Reshaping a nanobody against a Dyadobacter haem-NO-binding protein

Our target is a haem-NO-binding protein from Dyadobacter, possibly just one domain of it, with this sequence: MIIPLQINDTQIFMEKNLFGQDYAPESVSDQLLLQLNGIEFSDSFIEILRRTEQRANTFRRFYQEEHLEEIQLLTFLRDILQEISHLLEICPGSITYDFDDIWLQKNKAILLAILLDCLLAEIPKGNGFGKEPQIKIQCRFQYGKLEFLYGIVGDTDPLFKNLSPHCNSLIETVVRMLNGKSSFHAEENFCFELSFKNA

Our starting binder is a nanobody of 115 residues: QVQLQESGGGLVQAGGSLRLSCAVSGIKVEFYFMYWYRQAPGKQRELVAIIVPNGGTDYADSAKGRFTISRDNTKNTVYLQMDNLKPEDTAVYYCNAGFGYDEYWGQGTQVTVSS

Predicted structure:
């Protein structure tokens, strides 16, 4: 079954300050949570969301001034996934990275990491009754556009046929905030694709 | 606080049926991987059945064709229908909920199958 995820417009939810004026939250994690209003998330997920943003801020401080708002994507994602894979009990050797040398805007890198965390959380502990999953994460950068692919390849449990409603809602919101386009396939292998502009 | 409460266990003759229930509070079962495990005396705990958030199910080889896991999101309850029970199905059956970094266990319910 193919579930198309299309988001044509970017929406920003507004809050009120002490003087009743509208403003948008500056933290990308707070903006995401605001747009997901009405969806219940565990305290653990909210903590990981905020920790991911904290890492991005700390990680950026070690870079040259000309990269103030950008992060080297592979380095950042590898750092985040080292913790996430241990917490999700995913064997480190089961994840393969195939990346161009990409510098991505900080907030977009944070959103991508959060989306990836949600995709990984869809894997049951011990992969249910299936064999250890083989996970491929690929990023290509062409013509100012990042093309992201997440796939589970090989003989995997048919439980990976669909995403949960919780994950679908989060992915739709992230794709909308990125002003991107996405597609999802699960016929032979689970495959999620996402593209968006860095600028 | 999350609670998982199993019920429906008991003594049954071989060839009989039982339906186990796992009533859940504090989380919504539709957002979690829901598992049934069992542990016979002197043996390691083994996975018997799983239902995932999207509704997919799978079973251990020893349970296929005889056991059915199901979920009622309105009652926030997970079931294990066990048919054609055999003495080797005798065990304590545990309900487990997991998703991402969260995991919760019930206290278990005894199933005893007599010959």
């Amino acid at each position: 079954m193919i579930i198309p995820l299309q988001i044509n417009d970017t929406q920003i939810f507004m809050e009120k300050n002490l003087f009743g004026q509208d403003y948008a939250p500056e933290s990308v994690s707070d903006q995401l949570l605001l747009q997901l209003n009405g969806i219940e998330f565990s305290d653990s997920f909210i903590e990981i969301l905020r920790r991911t943003e904290q890492r991005a801020n700390t990680f950026r401080r070690f870079y040259q001034e000309e990269h103030l708002e950008e992060i080297q994507l592979l380095t950042f994602l590898r750092d985040i996934l080292q913790e996430i894979s241990h917490l999700l009990e995913i064997c480190p050797g089961s994840i393969t990275y195939d990346f161009d040398d990409i510098w991505l805007q900080k907030n977009k890198a944070i959103l991508l990491a959060i989306l990836l965390d949600c995709l990984l959380a869809e894997i049951p502990k011990g992969n249910g009754f299936g064999k250890e999953p083989q996970i491929k994460i690929q990023c290509r950068f062409q013509y100012g556009k990042l093309e992201f692919l997440y796939g589970i390849v090989g003989d995997t449990d048919p439980l990976f046929k669909n995403l949960s409603p919780h994950c679908n809602s989060l992915i739709e919101t992230v794709v909308r905030m990125l002003n991107g386009k996405s597609s999802f396939h699960a016929e032979e292998n689970f495959c999620f694709e996402l593209s968006f502009k860095n600028a | 606080q999350v609670q998982l409460q199993e019920s429906g266990g008991g003594l049954v003759q071989a060839g009989g049926s039982l339906r186990l229930s796992c009533a859940v509070s504090g989380i919504k079962v539709e957002f979690y991987f829901m598992y049934w495990y069992r542990q016979a005396p002197g043996k390691q705990r083994e996975l018997v059945a799983i239902i995932v958030p999207n509704g997919g199910t799978d079973y251990a080889d020893s349970a296929k064709g005889r056991f059915t896991i199901s979920r009622d999101n309105t009652k926030n309850t997970v079931y294990l229908q066990m048919d054609n029970l055999k003495p080797e199905d005798t065990a304590v059956y545990y309900c487990n909920a997991g998703f991402g970094y969260d995991e919760y266990w019930g206290q278990g319910t005894q199933v005893t199958v007599s010959s």

The site spans several helices and loops. On the target's helices, Ile48, Ile84, Leu87 and Leu88 offer a hydrophobic patch, with Ser44 and Asp117 as polar neighbours. The nanobody's CDR3 sits here, while its CDR1 meets the stretch from Glu122 to Lys125, along with His166. CDR2 and part of the framework cover target Phe129, Leu159 and Asn162. Numbering runs sequentially along each chain, without any antibody scheme.

Every structure and every effect on binding here comes from computation, not experiment. Each trial makes one or more substitutions in the nanobody and is compared with the best design so far, which we call the reference.

We begin with Asp58Trp: a worse binder, by prediction. In CDR2, Asp58 rests against target Phe129 and Leu159, close to the like charge of target Asp157. Tryptophan removes that charge and adds contact with Gly128, but the binder's Leu47 and Ala60 lose Phe129, and its Ile50 loses Pro124. The large ring probably makes room for itself at its neighbours' expense. We keep Asp58.

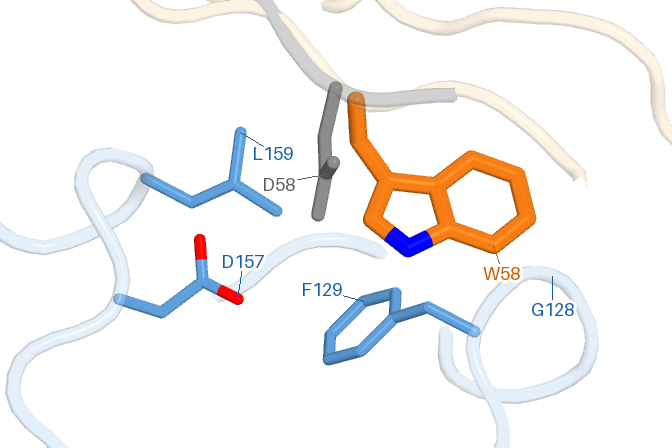
Asp58Trp beside target Gly128, Phe129, Asp157 and Leu159, with the old side chain in gray, the new one in orange and the target's residues in blue. Each close-up shows one of several predicted models, with close polar atoms joined by dashes; only those that persist from model to model count as bonds in the text.

With Gly56Asn, predicted binding stays about where it is. This CDR2 glycine only grazes target Leu159, whereas asparagine makes a hydrogen bond to the backbone of Pro158. Such a bond may do little more than replace one made to water, and the reference is unchanged.

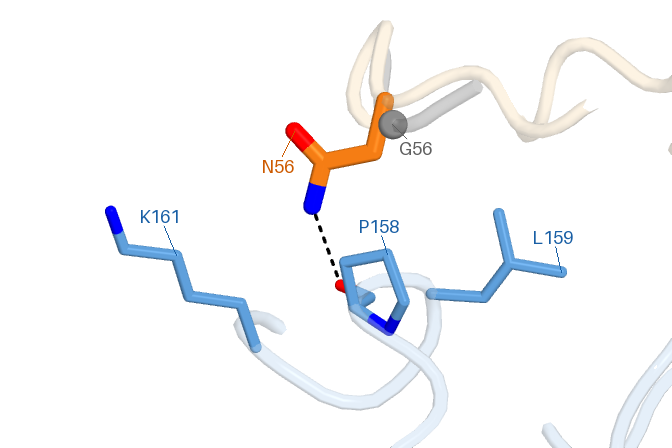
Gly56Asn with target Pro158, Leu159 and Lys161.

The Phe33Leu + Tyr35Thr variant is expected to bind far more weakly than the reference. Both positions are in CDR1, where Phe33 lies against target Glu122, Ile123 and Pro124, and Tyr35 hydrogen-bonds to the backbone of Lys125. The variant cannot be placed reliably on the target, so we have no new contacts to read. Smaller side chains plausibly leave this loop unsupported, though we cannot divide the blame. Both aromatics stay.

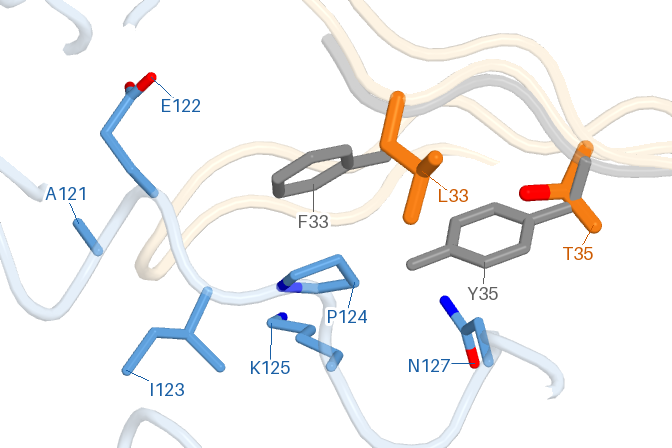
Phe33Leu + Tyr35Thr with the target stretch from Ala121 to Lys125, and Asn127.

Introducing Val29Ile + Phe99Tyr is predicted to raise binding. Position 29, in CDR1, makes no lasting contact with the target in either form. In CDR3, Phe99 sits against target Ala121 and His166. Tyrosine keeps both contacts, adds Glu122, and hydrogen-bonds to Glu122 and His166. The binder's Glu103 also gains a salt bridge to target Lys125. A hydroxyl suits these polar partners and is the likelier source of the gain, although the two substitutions are not separated. Both enter the reference.

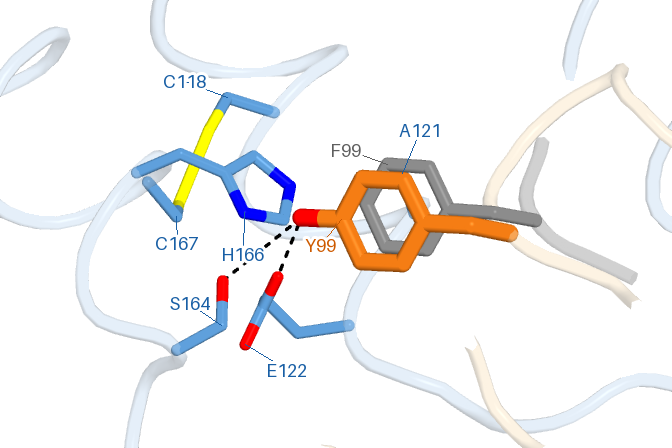
Phe99Tyr among target Ala121, Glu122, Ser164 and His166.

Taken alone, Tyr99Ser is predicted to bind less tightly than this new reference. Serine also has a hydroxyl, but it only brushes target Ser42 and Ala121, and the bonds to Glu122 and His166 disappear. The binder's Tyr101 picks up Phe45 and Ala121 and switches its hydrogen bond from the side chain of Asp117 to the backbone, while Glu103 loses its packing against Lys125. The ring seems necessary both to fill the space and to carry the hydroxyl to its partners. Tyr99 stays.

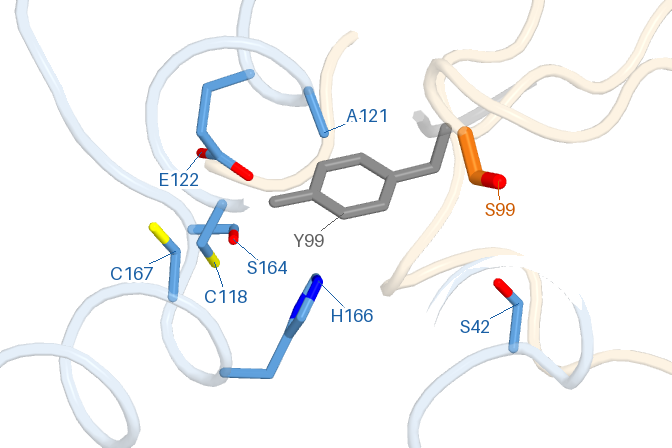
Tyr99Ser with target Ser42, Ala121, Glu122 and His166.

For Tyr99Phe + Asp102Pro, the prediction is a large loss of affinity. In the reference, Tyr99 bonds to target Glu122 and His166, and Asp102, also in CDR3, bonds to target Ser44. The variant has no dependable binding pose. Since the starting design manages with Phe99, suspicion falls on proline, which cannot make the aspartate's bond and restricts the loop's backbone. That remains an inference, and we keep neither substitution.

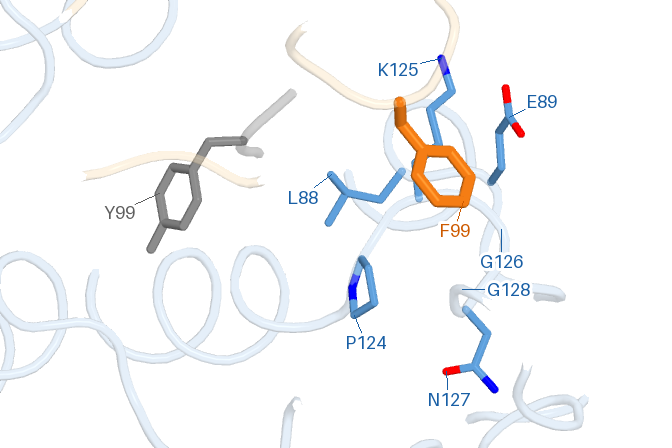
Tyr99Phe, with the variant laid onto the earlier design's pose, shown with target Leu88, Glu89 and Pro124 to Gly128.

Next is Tyr35Leu + Tyr101Leu: a weaker binder in the model. Leucine at 35 loses the backbone bond to target Lys125 and finds no regular partner. Tyr101 lies against target Ile48, Ile84, Leu87, Leu88 and Asp117, hydrogen-bonding to the last, while leucine reaches only Ile48 and Leu87. Hydrophobic character apparently does not replace the reach and hydroxyl of tyrosine, though either position could account for the loss. The reference stands.

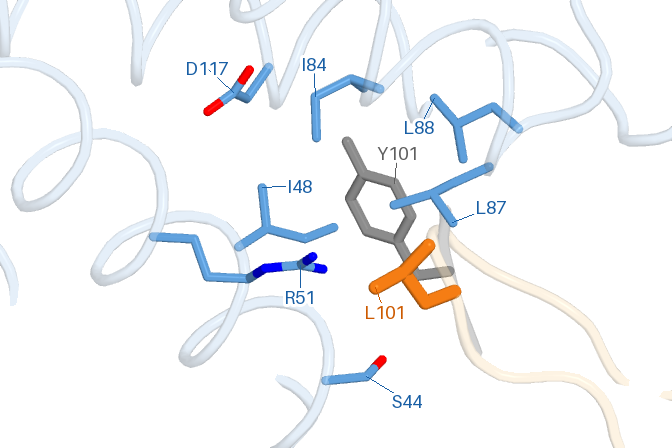
Tyr101Leu with target Ile48, Ile84, Leu87, Leu88 and Asp117.

With Lys28Ser + Tyr99Ser, computed binding goes down. Neither lysine nor serine at CDR1 position 28 holds a contact with the target. Ser99 again gives up Glu122 and His166, and just skims Ser42 and Lys125. The bond from binder Tyr101 to Asp117 also goes, as does the packing of Glu103 against Lys125. Tyr99Ser already does worse by itself, so it is enough to explain the result. Neither substitution is kept.

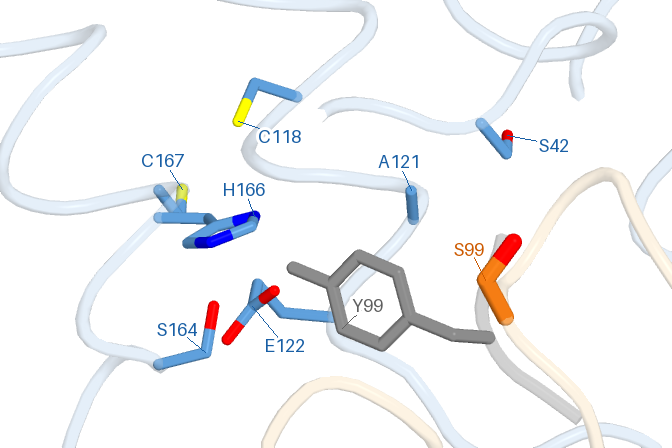
Tyr99Ser with target Ser42, Cys118, Ala121, Glu122 and His166.

The Lys28Asp + Asp58Asn variant is expected to bind more strongly than the reference. Asn58 keeps the packing against target Phe129 and Leu159, and replaces the like-charge encounter with Asp157 by a hydrogen bond. Unlike tryptophan, it removes the charge without adding bulk. Asp28, however, puts a negative charge near target Glu40, where lysine had no contact, and binder Tyr101 loses its bond to Asp117. The chemistry points to Asn58 as the helpful change, but we only test the pair. Both are carried forward.

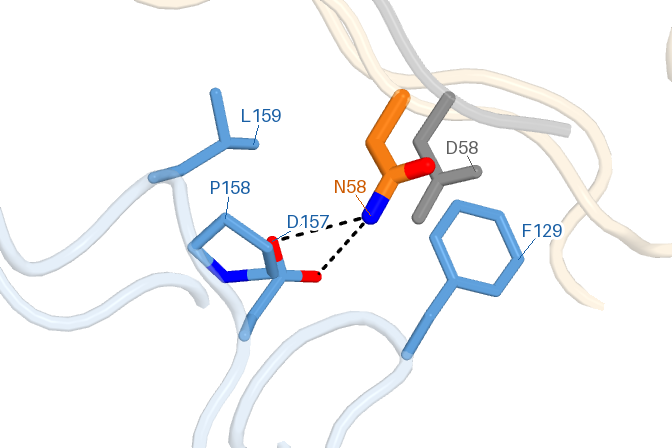
Asp58Asn with target Phe129, Asp157, Pro158 and Leu159.

Introducing Tyr35Glu + Tyr101Val sharply lowers predicted binding. We might expect glutamate to pair with target Lys125, yet it hardly reaches the residue that Tyr35 both lies against and bonds to. The salt bridge from binder Glu103 to Lys125 is lost too. Valine at 101 retains target Ile48 and Leu87 but gives up Glu83 and Ile84. Both replacements look too short for the job, and the tyrosines remain.

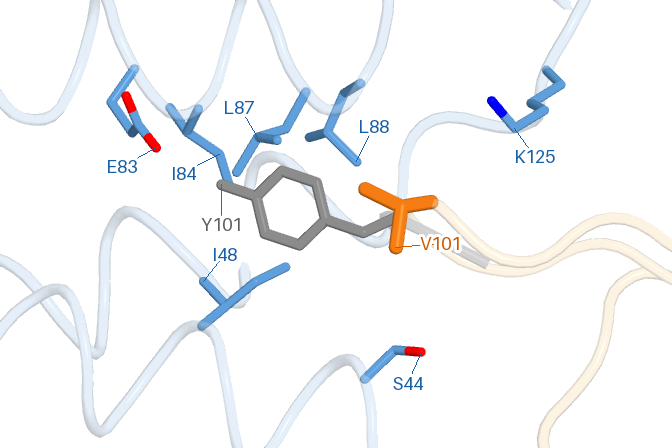
Tyr101Val with target Ile48, Glu83, Ile84, Leu87 and Lys125.

On its own, Tyr101Lys is predicted to bind far less tightly than the reference. The tyrosine's contacts with target Ile48, Glu83, Ile84 and Leu87 all go, and lysine touches only Ser44, forming no salt bridge with the nearby acids. CDR1 also loses contact with Glu40 and Ile123, although binder Ile50 gains Pro124. This trial isolates position 101, and suggests that a flexible, charged chain is a poor match for the hydrophobic patch. We keep Tyr101.

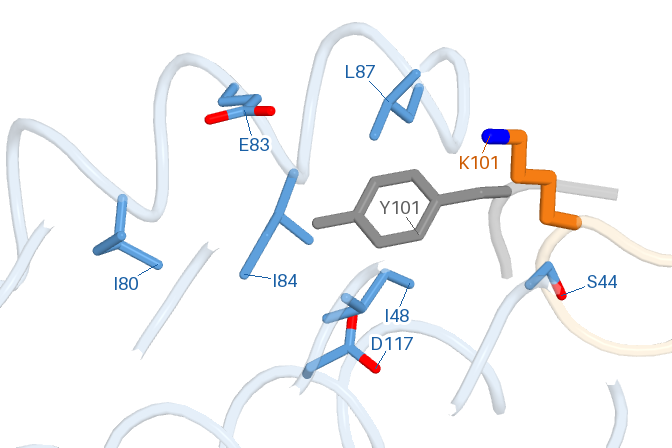
Tyr101Lys with target Ser44, Ile48, Glu83, Ile84, Leu87 and Asp117.

For Tyr99Ser + Gly100Leu, predicted affinity falls a long way. In the reference, Tyr99 engages target Ala121 and Glu122, while Gly100 lightly touches Ile84, Leu87, Leu88 and Ala121. The variant yields no trustworthy pose. Ser99 alone still found a pose in an earlier background, so leucine may be adding a problem, perhaps by crowding a spot where CDR3 runs close to the helices. The reference is unchanged.

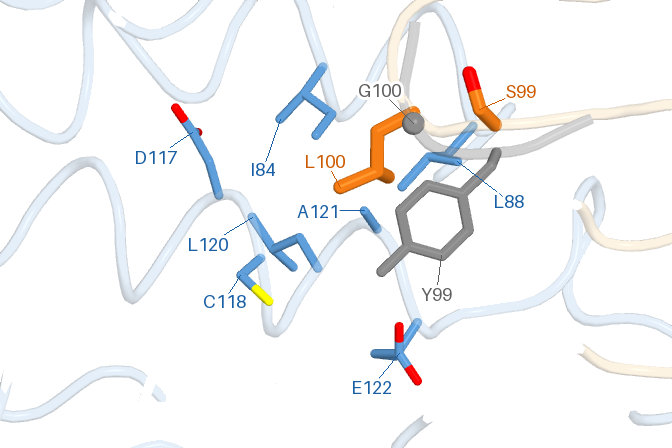
Gly100Leu + Tyr99Ser, with the variant laid onto the earlier design's pose, near target Ile84, Leu88, Asp117, Ala121 and Glu122.

Now Asn54Thr + Tyr101Phe: a much poorer binder, as computed. In CDR2, threonine touches target Asn162 but lacks the hydrogen bond that Asn54 makes to its backbone. Phe101 keeps Ile48, Ile84 and Leu87, gains Phe45 and Leu88, and loses Glu83. Elsewhere, binder Tyr99 gains a bond to Ser164 and Ile50 gains Pro124, while CDR1 loses Glu40 and Ile123. Extra hydrophobic contact is evidently no guarantee. The missing backbone bond, the missing hydroxyl or both could be responsible, and we keep neither substitution.

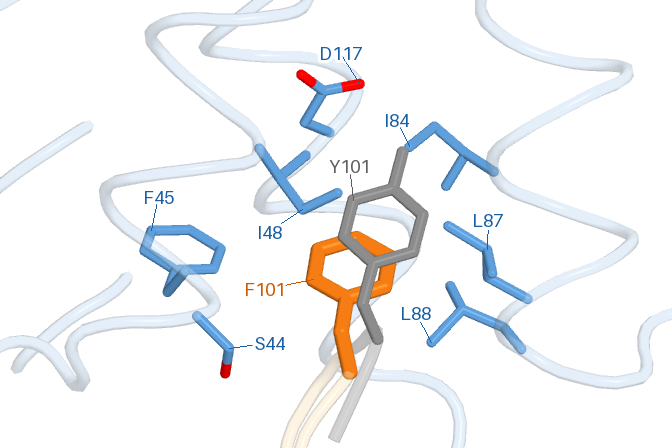
Tyr101Phe with target Phe45, Ile48, Ile84, Leu87, Leu88 and Asp117.

With Tyr32Lys, modelled binding drops steeply. This CDR1 tyrosine only grazes target Ser42, and lysine makes no persistent contact, so direct contacts hardly explain the size of the loss. The neighbouring Phe31 does shift, leaving target Glu40 and His166 for Pro165, while binder Ile50 and Tyr101 gain Pro124 and Leu88 respectively. Perhaps Tyr32 holds the loop in shape. It stays in the reference.

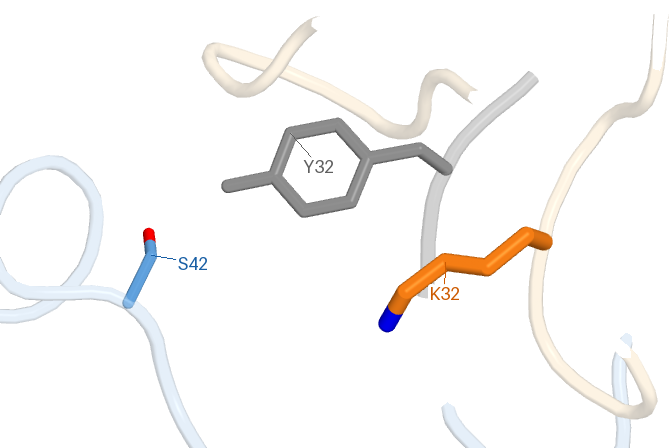
Tyr32Lys beside target Ser42.

The Val52Ala variant is expected to bind more strongly than the reference. In CDR2, valine presses against target Leu159, whereas alanine only just reaches it, so the local contact does not explain the gain. Over in CDR3, however, Tyr101 recovers its packing and hydrogen bond with target Asp117. The smaller side chain may let the nanobody settle a little differently. We keep Ala52.

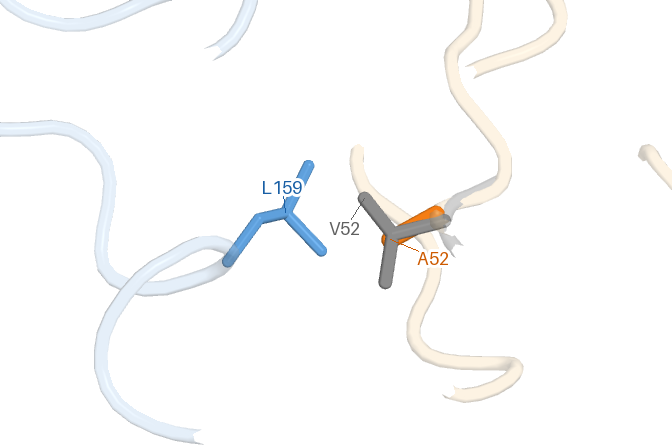
Val52Ala beside target Leu159.

That gives us the best design overall, carrying Lys28Asp + Val29Ile + Val52Ala + Asp58Asn + Phe99Tyr. It is predicted to bind far better than the starting nanobody, with a confidently modelled interface.

Its sequence is: QVQLQESGGGLVQAGGSLRLSCAVSGIDIEFYFMYWYRQAPGKQRELVAIIAPNGGTNYADSAKGRFTISRDNTKNTVYLQMDNLKPEDTAVYYCNAGYGYDEYWGQGTQVTVSS

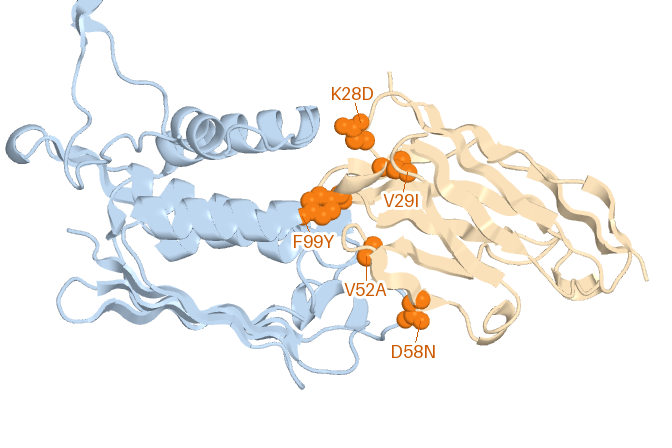
The whole final complex, with the target in pale blue, the binder in pale orange and the side chains that differ from the start as orange spheres.

So what does this target want? In the binder's CDR3, the predictions favor tyrosine at 101, covering the hydrophobic patch and able to bond to target Asp117, and tyrosine at 99, reaching target Glu122. They favor retaining Gly100 and Asp102 alongside them, with Glu103 paired to target Lys125. In CDR1, they favor the aromatics Tyr32, Phe33 and Tyr35, with Tyr35 bonded to the backbone of target Lys125. In CDR2, they favor a small residue at 52, Asn54 for the backbone of target Asn162, and a compact, neutral amide at 58 facing target Asp157. Several of these preferences rest on paired substitutions, and neither Asp28 nor Ile29 is shown to help by itself.

The predictions argue against shrinking the interface aromatics, putting lysine at 32 or 101, or placing a bulky ring at 58, and less directly against leucine at 100 or proline at 102. They tend to favor side chains that fit the available space and reach a polar partner without displacing their neighbours.